Mutational analysis of a minibinder against the anti-sigma F factor antagonist

The target is the anti-sigma F factor antagonist from Bacillota.

Target sequence: MEIELKLVRKNLIVRLKGELDHHTASCFREEVEREFEKEIAQNLVLNLGELTFMDSSGLGVILGRYRRITEKGGKVVVTNMQPQVERLYSLSGLQKIIPHYRREEEALRNL

Starting minibinder sequence: MDEEEFRRMSPRERRRVARMLLDFFPEFAEEFRSDPDDGSAADERLREFFEEMEELIRAFFALAGVSDEEAAEFEEAYRRFRRR

Folding the sequences together gives this model.
Amino acid sequence: MEIELKLVRKNLIVRLKGELDHHTASCFREEVEREFEKEIAQNLVLNLGELTFMDSSGLGVILGRYRRITEKGGKVVVTNMQPQVERLYSLSGLQKIIPHYRREEEALRNL
Amino acid sequence: MDEEEFRRMSPRERRRVARMLLDFFPEFAEEFRSDPDDGSAADERLREFFEEMEELIRAFFALAGVSDEEAAEFEEAYRRFRRR
């Protein structure tokens, strides 16, 4: 799994490539936590455009980031989901608390 | 997912979705327990989400025709979540 990080004002843009599952979820969590510990980022924009697989562990870790960020007044959004990942996301109901958008620009306009 | 999308699925896919949701629920509970901040608005929103999910899962299990054994698995997982 590859992780790209980009800070745009108070928005941490995280772009994932590969798979988000039981083997990779802790790496994702640790990278995001490390950036938020710097106390610059408030919001998370999670771009899943190159993520080809996600399972229940991936959904769980995303929810965990939502909990931490929302406690401090931030927001979490997801973008660019491939059809197979979007189906899992929709089945979980997670879109009811973490909205998703087609592109990063659209997500940023809603932060 | 909305109910309309679920109703359009084949019976085989509905059952696979039901199994996935049963596996999914403990993962959420574990993330919730790892850092139990009490009384926060975020924790309350997450608890409400899990309770709404429970209602939705029951509706989906009924539509998918899950077995008594599968329903019991979900009840045990949900009971364990409630105790946390």
């Amino acid at each position: 799994m590859e992780i790209e990080l980009k800070l745009v004002r108070k928005n941490l843009i995280v772009r994932l490539k590969g798979e988000l599952d039981h083997h990779t979820a802790s790496c994702f969590r640790e990278e995001v936590e490390r950036e938020f510990e710097k106390e610059i980022a408030q919001n998370l924009v999670l771009n899943l455009g190159e993520l080809t697989f996600m399972d229940s562990s991936g959904l769980g870790v995303i929810l965990g980031r939502y909990r931490r960020i929302t406690e401090k007044g931030g927001k979490v959004v997801v973008t660019n989901m491939q059809p197979q990942v979007e189906r899992l996301y929709s089945l979980s109901g997670l879109q009811k608390i973490i909205p998703h958008y087609r592109r990063e620009e659209e997500a940023l306009r809603n932060l | 997912m909305d109910e309309e999308e679920f109703r359009r699925m084949s019976p085989r896919e509905r059952r696979r979705v039901a199994r996935m949701l049963l596996d999914f629920f403990p993962e959420f509970a574990e993330e919730f327990r790892s850092d139990p901040d009490d009384g926060s608005a975020a924790d309350e929103r997450l608890r409400e989400f899990f309770e709404e999910m429970e209602e939705l899962i029951r509706a989906f299990f009924a539509l998918a025709g899950v077995s008594d054994e599968e329903a019991a698995e979900f009840e045990e997982a949900y009971r364990r979540f409630r105790r946390r």

All structures and effects described here are predicted, and none rests on a binding measurement.

The first step mutates binder methionine 1 to isoleucine and aspartate 43 to serine. Neither loop residue has assignable contacts, since the starting design has no reliably predicted placement on the target. The calculation disfavors the pair. The variant is also unplaced, and the starting sequence remains the working design.

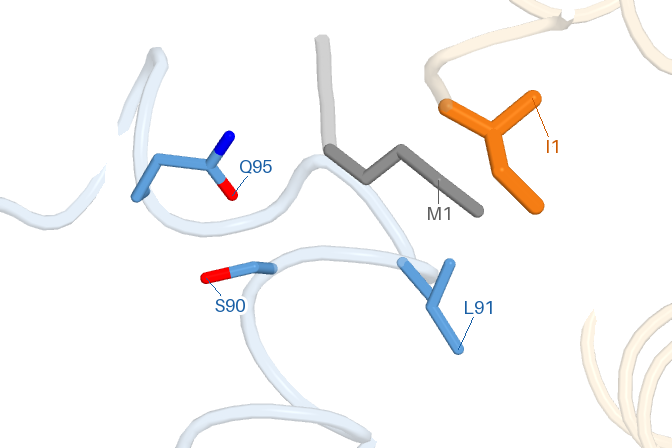
Methionine 1 to isoleucine near target Ser90, Leu91 and Gln95, with the old side chain gray, the new one orange and target residues blue. Dashes in these pictures mark polar contacts in a single prediction; only those that persist from model to model count as bonds in the text.

The second step changes aspartate 37, in a loop, to leucine and leucine 46, in helix 3, to arginine, again with no established contacts. This variant is disfavored. Its position on the target stays uncertain, so no particular interaction can be blamed.

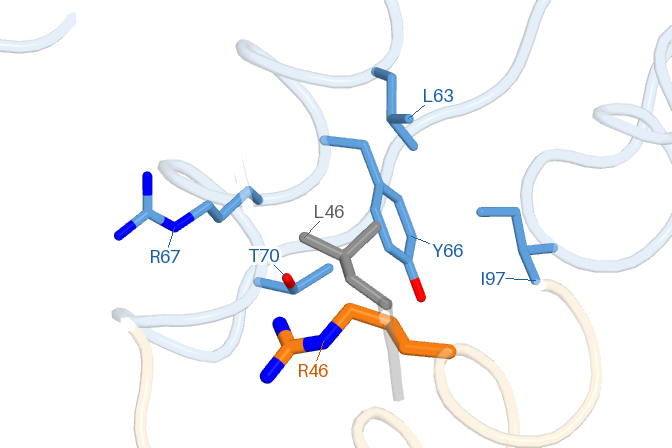
Leucine 46 to arginine, with target Leu63, Tyr66, Arg67, Thr70 and Ile97.

The third step takes glutamate 27, in helix 2, to aspartate and leucine 46 to phenylalanine, neither having a known partner. The calculation disfavors these mutations, although both preserve the general chemistry of the side chain. No dependable complex emerges to show why.

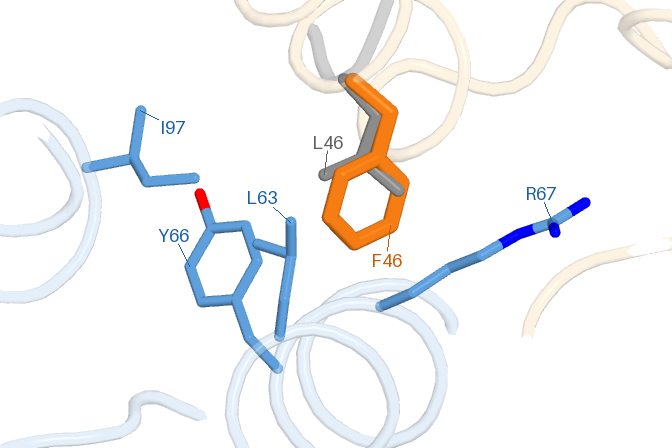
Leucine 46 to phenylalanine, with target Leu63, Tyr66, Arg67 and Ile97.

The fourth step mutates phenylalanine 28, in helix 2, to leucine and aspartate 37 to glutamate, still without defined contacts. The calculation is essentially indifferent, and the working design is kept. Because neither version is reliably docked, the tie says little about what these positions tolerate in a complex.

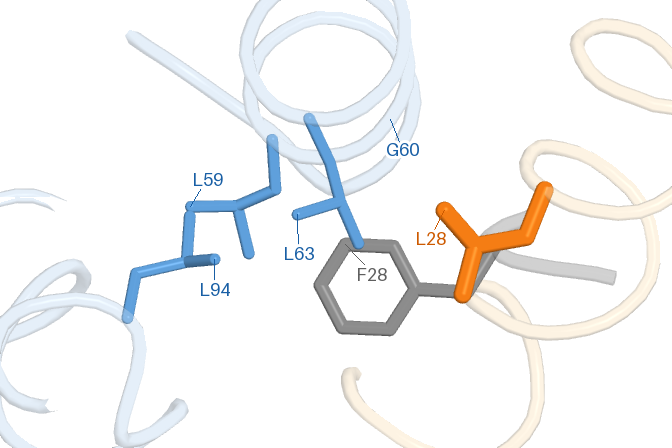
Phenylalanine 28 to leucine, with target Leu59, Gly60, Leu63 and Leu94.

The fifth step changes methionine 20, in helix 2, to glutamate and alanine 42, in a loop, to leucine, neither with a known partner. The pair is strongly favored by the calculation and enters the working design. The binder now has a well-defined placement. Its Glu20 lies against target Asp55 and Leu88 and hydrogen-bonds to the backbone of Ser56, while its Leu42 rests on target Tyr66, Arg67, Thr70 and Glu71. A carboxylate can accept a backbone hydrogen bond far better than methionine, and leucine offers more nonpolar surface than alanine. Either or both may anchor the binder.

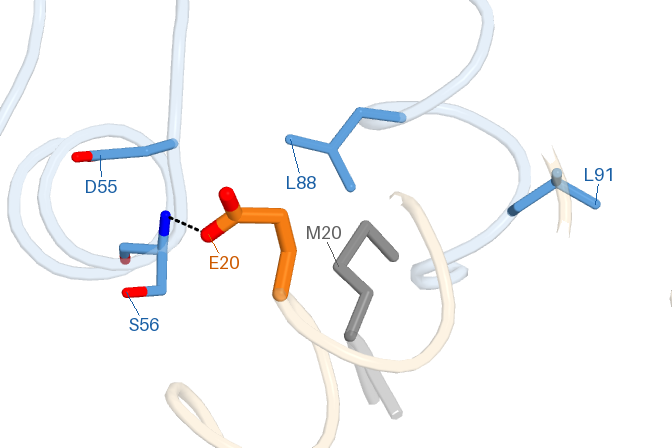
Methionine 20 to glutamate, with target Asp55, Ser56, Leu88 and Leu91.

The sixth step mutates phenylalanine 24 to leucine and arginine 33 to aspartate, both in helix 2. Phe24 covers target Ser56, Leu59 and Gly60, whereas Arg33 has no persistent partner. The calculation disfavors the variant. Leu24 retains target Ser56 and Leu59 but exchanges Gly60 for Ser92, and Asp33 makes no lasting contact. Binder Glu27 and Glu31 gain target Ser57 and Gly64, respectively, but binder Phe32 leaves Gly64, and binder Leu46 and Phe49 both leave target Leu63. The smaller side chain may shift the binder and loosen its hydrophobic packing, though the charge reversal at 33 could contribute.

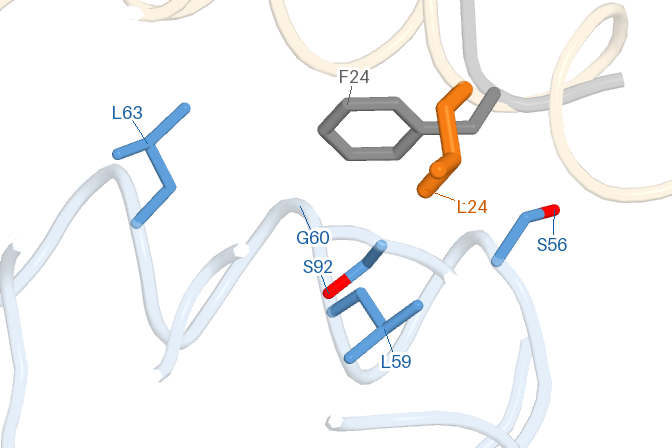
Phenylalanine 24 to leucine, with target Ser56, Leu59, Gly60, Leu63 and Ser92.

The seventh step converts phenylalanine 24 to glutamine and leucine 42 to serine. The former sits on target Ser56, Leu59 and Gly60, the latter on Tyr66, Arg67, Thr70 and Glu71. This combination is strongly disfavored, and the binder can no longer be placed with confidence. Making two separate nonpolar contacts polar probably removes too much hydrophobic packing.

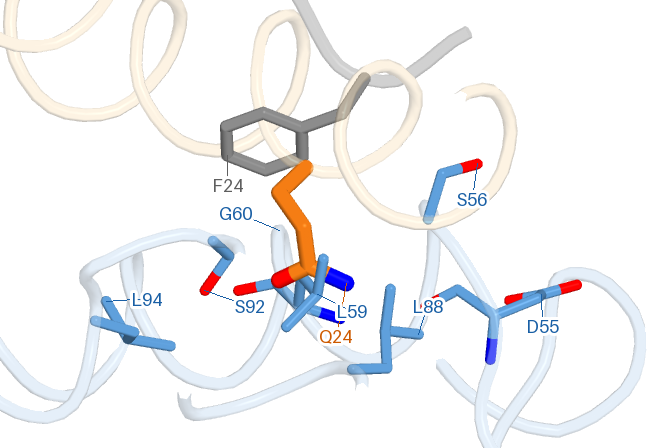
Phenylalanine 24 to glutamine, overlaid on the working design's pose, with target Ser56, Leu59, Gly60 and neighbors.

The eighth step mutates phenylalanine 24 to tyrosine and phenylalanine 50 to tyrosine. Phe24 meets the target around Leu59, and Phe50, in helix 3, touches target Leu63. The calculation strongly disfavors the result, which has no reliable docking. Both rings survive, so the likely cost is fitting a hydroxyl group into nonpolar surroundings at one or both sites.

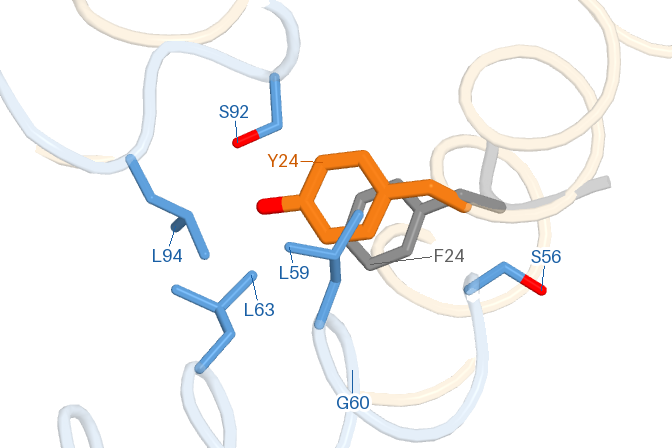
Phenylalanine 24 to tyrosine, with target Ser56, Leu59, Gly60, Leu63, Ser92 and Leu94.

The ninth step changes leucine 21 to lysine and phenylalanine 32 to leucine, both in helix 2. Leu21 contacts target Ser92, and Phe32 spans target Leu63, Gly64 and Arg67. These mutations are heavily disfavored, leaving the complex undefined. Lysine may bring a charge into a packed site, and leucine may cover the surface at target Gly64 less well than a flat ring.

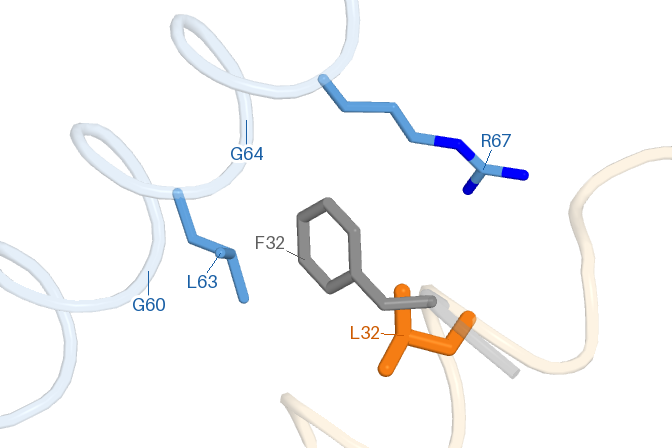
Phenylalanine 32 to leucine, overlaid on the working design's pose, with target Gly60, Leu63, Gly64 and Arg67.

The tenth step pairs phenylalanine 24 to tyrosine with phenylalanine 32 to aspartate, altering the rings over target Gly60 and Gly64, respectively. The calculation strongly disfavors this variant and finds no convincing placement. Aspartate could in principle pair with target Arg67, but it probably cannot replace a ring against Leu63. Tyr24 may also be responsible.

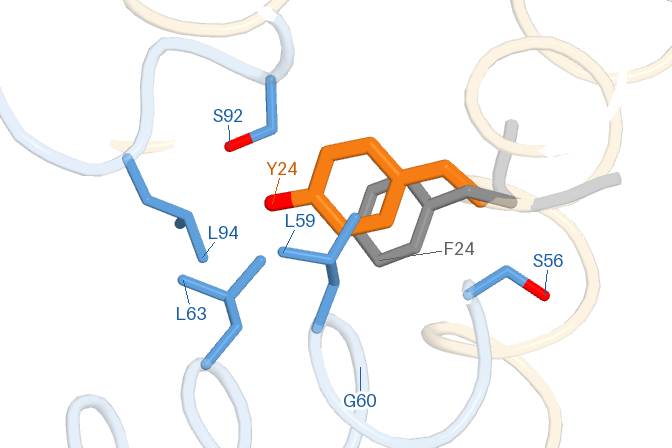
Phenylalanine 24 to tyrosine, with target Ser56, Leu59, Gly60, Leu63, Ser92 and Leu94.

The eleventh step mutates valine 17, in helix 2, to leucine and returns glutamate 20 to methionine. Val17 touches target Leu91, while Glu20 contacts target Asp55 and Leu88 and bonds to the Ser56 backbone. The pair is strongly disfavored, and the defined placement disappears even though binder Leu42 remains. This is consistent with a role for the Glu20 hydrogen bond, although the bulkier Leu17 may also interfere.

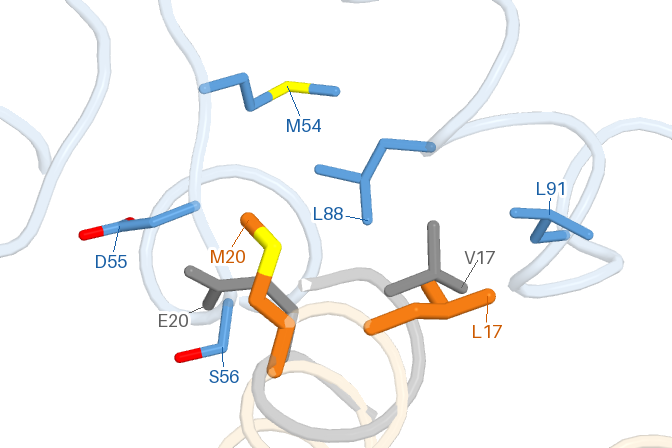
Glutamate 20 to methionine and valine 17 to leucine, with target Asp55, Ser56, Leu88, Leu91 and Met54.

The twelfth step changes arginine 33 to glutamate and glutamate 52, in helix 3, to threonine. Arg33 has no lasting target contact, but Glu52 forms a salt bridge with target Lys96. The calculation disfavors the variant by a wide margin, and its docking is uncertain. Threonine cannot make that bridge and is less suited to a helix. However, both variants with an acid at 33 fare worse, so an indirect effect there is also possible.

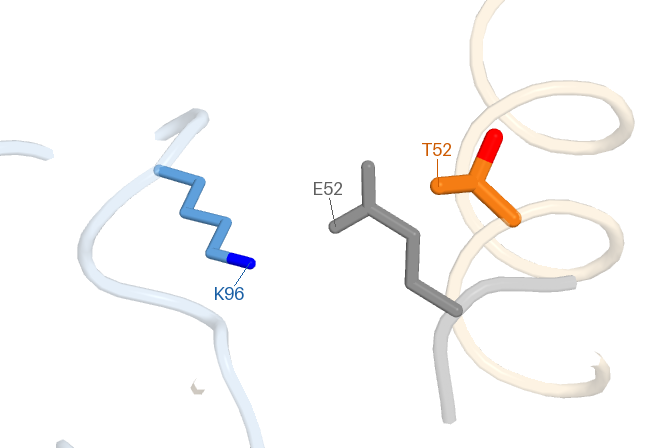
Glutamate 52 to threonine, with target Lys96.

The thirteenth step mutates glutamate 31 to aspartate and phenylalanine 32 to lysine. Glu31 hydrogen-bonds through its backbone to target Arg67, and Phe32 lies across target Leu63, Gly64 and Arg67. The result is strongly disfavored, with no trustworthy complex. Aspartate keeps the backbone atoms, so suspicion falls mainly on lysine, which removes the ring and puts positive charge near the target's arginine.

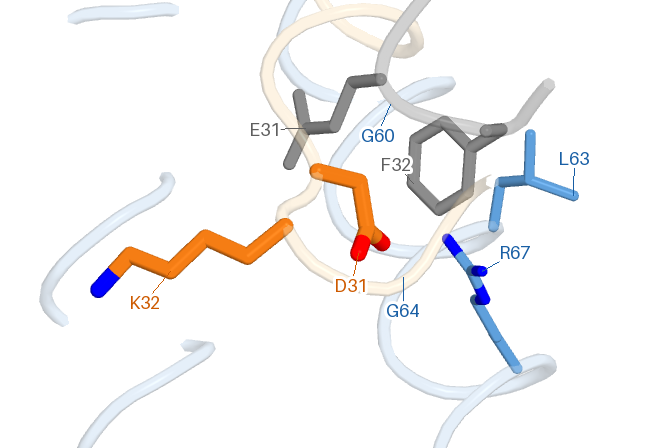
Glutamate 31 to aspartate and phenylalanine 32 to lysine, overlaid on the working design's pose, with target Gly60, Leu63, Gly64 and Arg67.

The fourteenth step changes glutamate 5, in helix 1, to tyrosine and glutamate 20 to arginine. Glu5 only grazes target Leu91, whereas Glu20 bonds to the target's Ser56 backbone beside Asp55 and Leu88. The calculation strongly disfavors the pair and cannot settle on a placement. Arginine might seem a good match for target Asp55, but like methionine it would not reproduce the carboxylate's hydrogen bond. The contribution of Tyr5 cannot be separated.

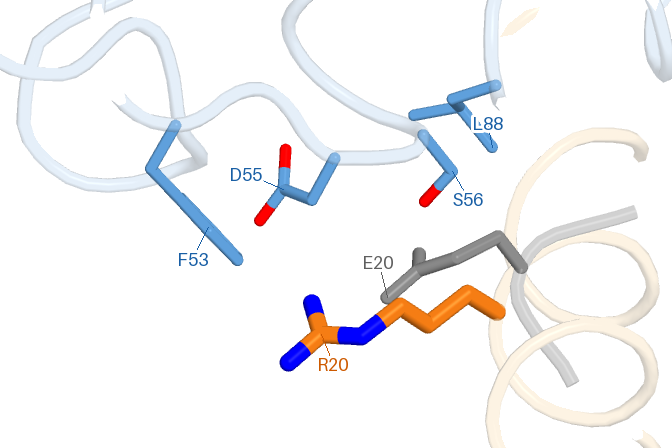
Glutamate 20 to arginine, with target Phe53, Asp55, Ser56 and Leu88.

The fifteenth step mutates methionine 9, in a loop, to leucine and glutamate 48, in helix 3, to arginine. Met9 rests on target Arg87 and Leu91, and Glu48 has no regular partner. The calculation strongly favors this variant, which becomes the working design. Neither new residue touches the target consistently, so direct contacts do not explain the gain. The effect may be indirect, since binder Glu20 now pairs with target Arg87 and binder Leu21 takes up contact with target Leu91.

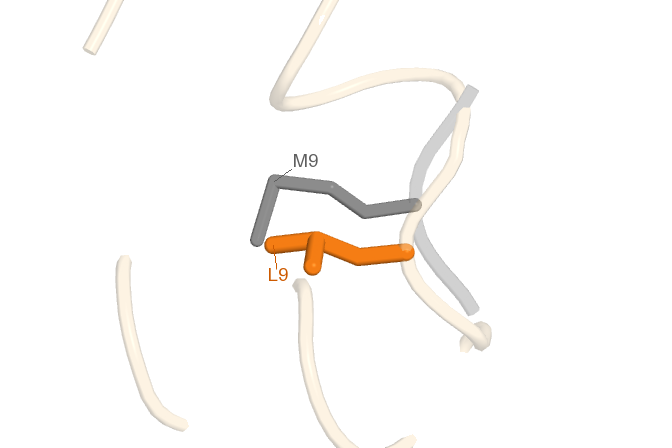
Methionine 9 to leucine, with the earlier binder overlaid on the variant's pose and no target residue near enough to draw.

The sixteenth step changes aspartate 35, in a loop, to valine and arginine 45, in helix 3, to glutamine. Asp35 forms salt bridges with target Arg29, Arg65 and Arg68, despite the like charge of nearby target Glu33. Arg45 hydrogen-bonds to target Tyr66 and leans on Ile97. The mutations are strongly disfavored, and confidence in the placement is lost. Valine cannot pair with the arginine cluster, and the shorter glutamine may not reach both partners of Arg45.

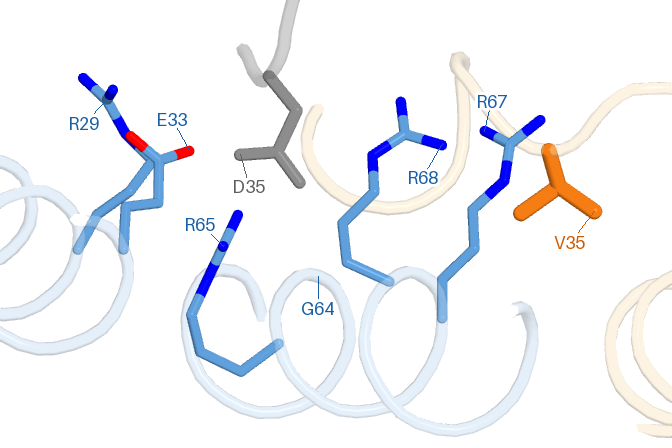
Aspartate 35 to valine, overlaid on the working design's pose, with target Arg29, Arg65, Arg68 and neighbors.

The seventeenth step combines aspartate 2 to glutamine with aspartate 35 to valine. Asp2, in a loop, has no stable target contact, while Asp35 engages target Arg29, Arg65 and Arg68. The calculation disfavors the variant, and the working design stands. The binder docks differently, with Gln2 bonding to the backbone of target Ser90 and touching Leu91, and Val35 lying against target Arg67. These contacts apparently fail to compensate for the lost salt bridges.

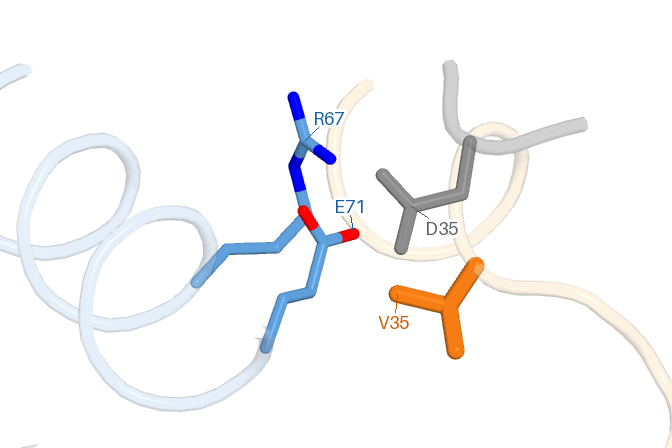
Aspartate 35 to valine, with the earlier binder overlaid on the variant's pose beside target Arg67 and Glu71.

The best design overall comes from the fifteenth step and carries Leu9, Glu20, Leu42 and Arg48. The calculation favors it strongly over the start and predicts its interface with confidence.

Final sequence: MDEEEFRRLSPRERRRVARELLDFFPEFAEEFRSDPDDGSALDERLRRFFEEMEELIRAFFALAGVSDEEAAEFEEAYRRFRRR

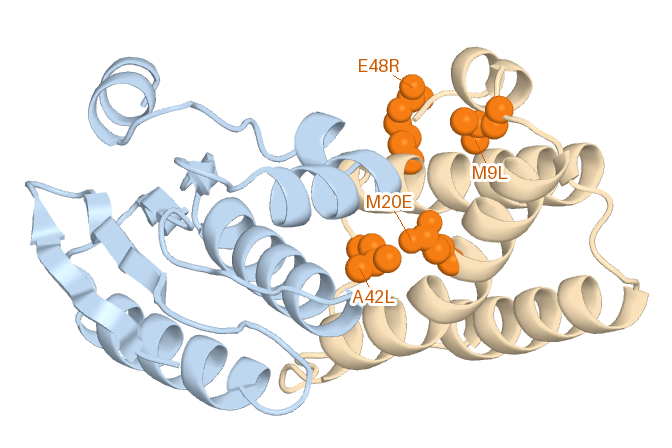
The final complex, with the target pale blue, the binder pale orange and side chains differing from the start as orange spheres.

The predictions favor a binder that covers the target's helical surface from Ser56 to Arg67 with aromatic and aliphatic side chains. In the final model, binder Phe24 meets target Ser56, Leu59, Leu88 and Ser92, and binder Phe28 and Phe32 lie over target Gly60, where the absence of a side chain leaves room for rings. Binder Phe28, Phe32, Leu46, Phe49 and Phe50 surround target Leu63. Nonpolar residues at binder positions 21, 42 and 53 extend the packing to target Leu91, Arg67 and Ser92, respectively.

Around this core, the predictions favor acids at binder positions 20 and 35, facing target Arg87 and the cluster of Arg29, Arg65 and Arg68, and a long hydrogen-bond donor at 45 reaching target Tyr66. They argue against removing those acids, shrinking Phe24 or Phe32, or introducing hydroxyl groups or charges into the hydrophobic core. Since every step changes two residues, these preferences remain inferences, best supported at positions 20, 24, 32 and 35, where several variants agree.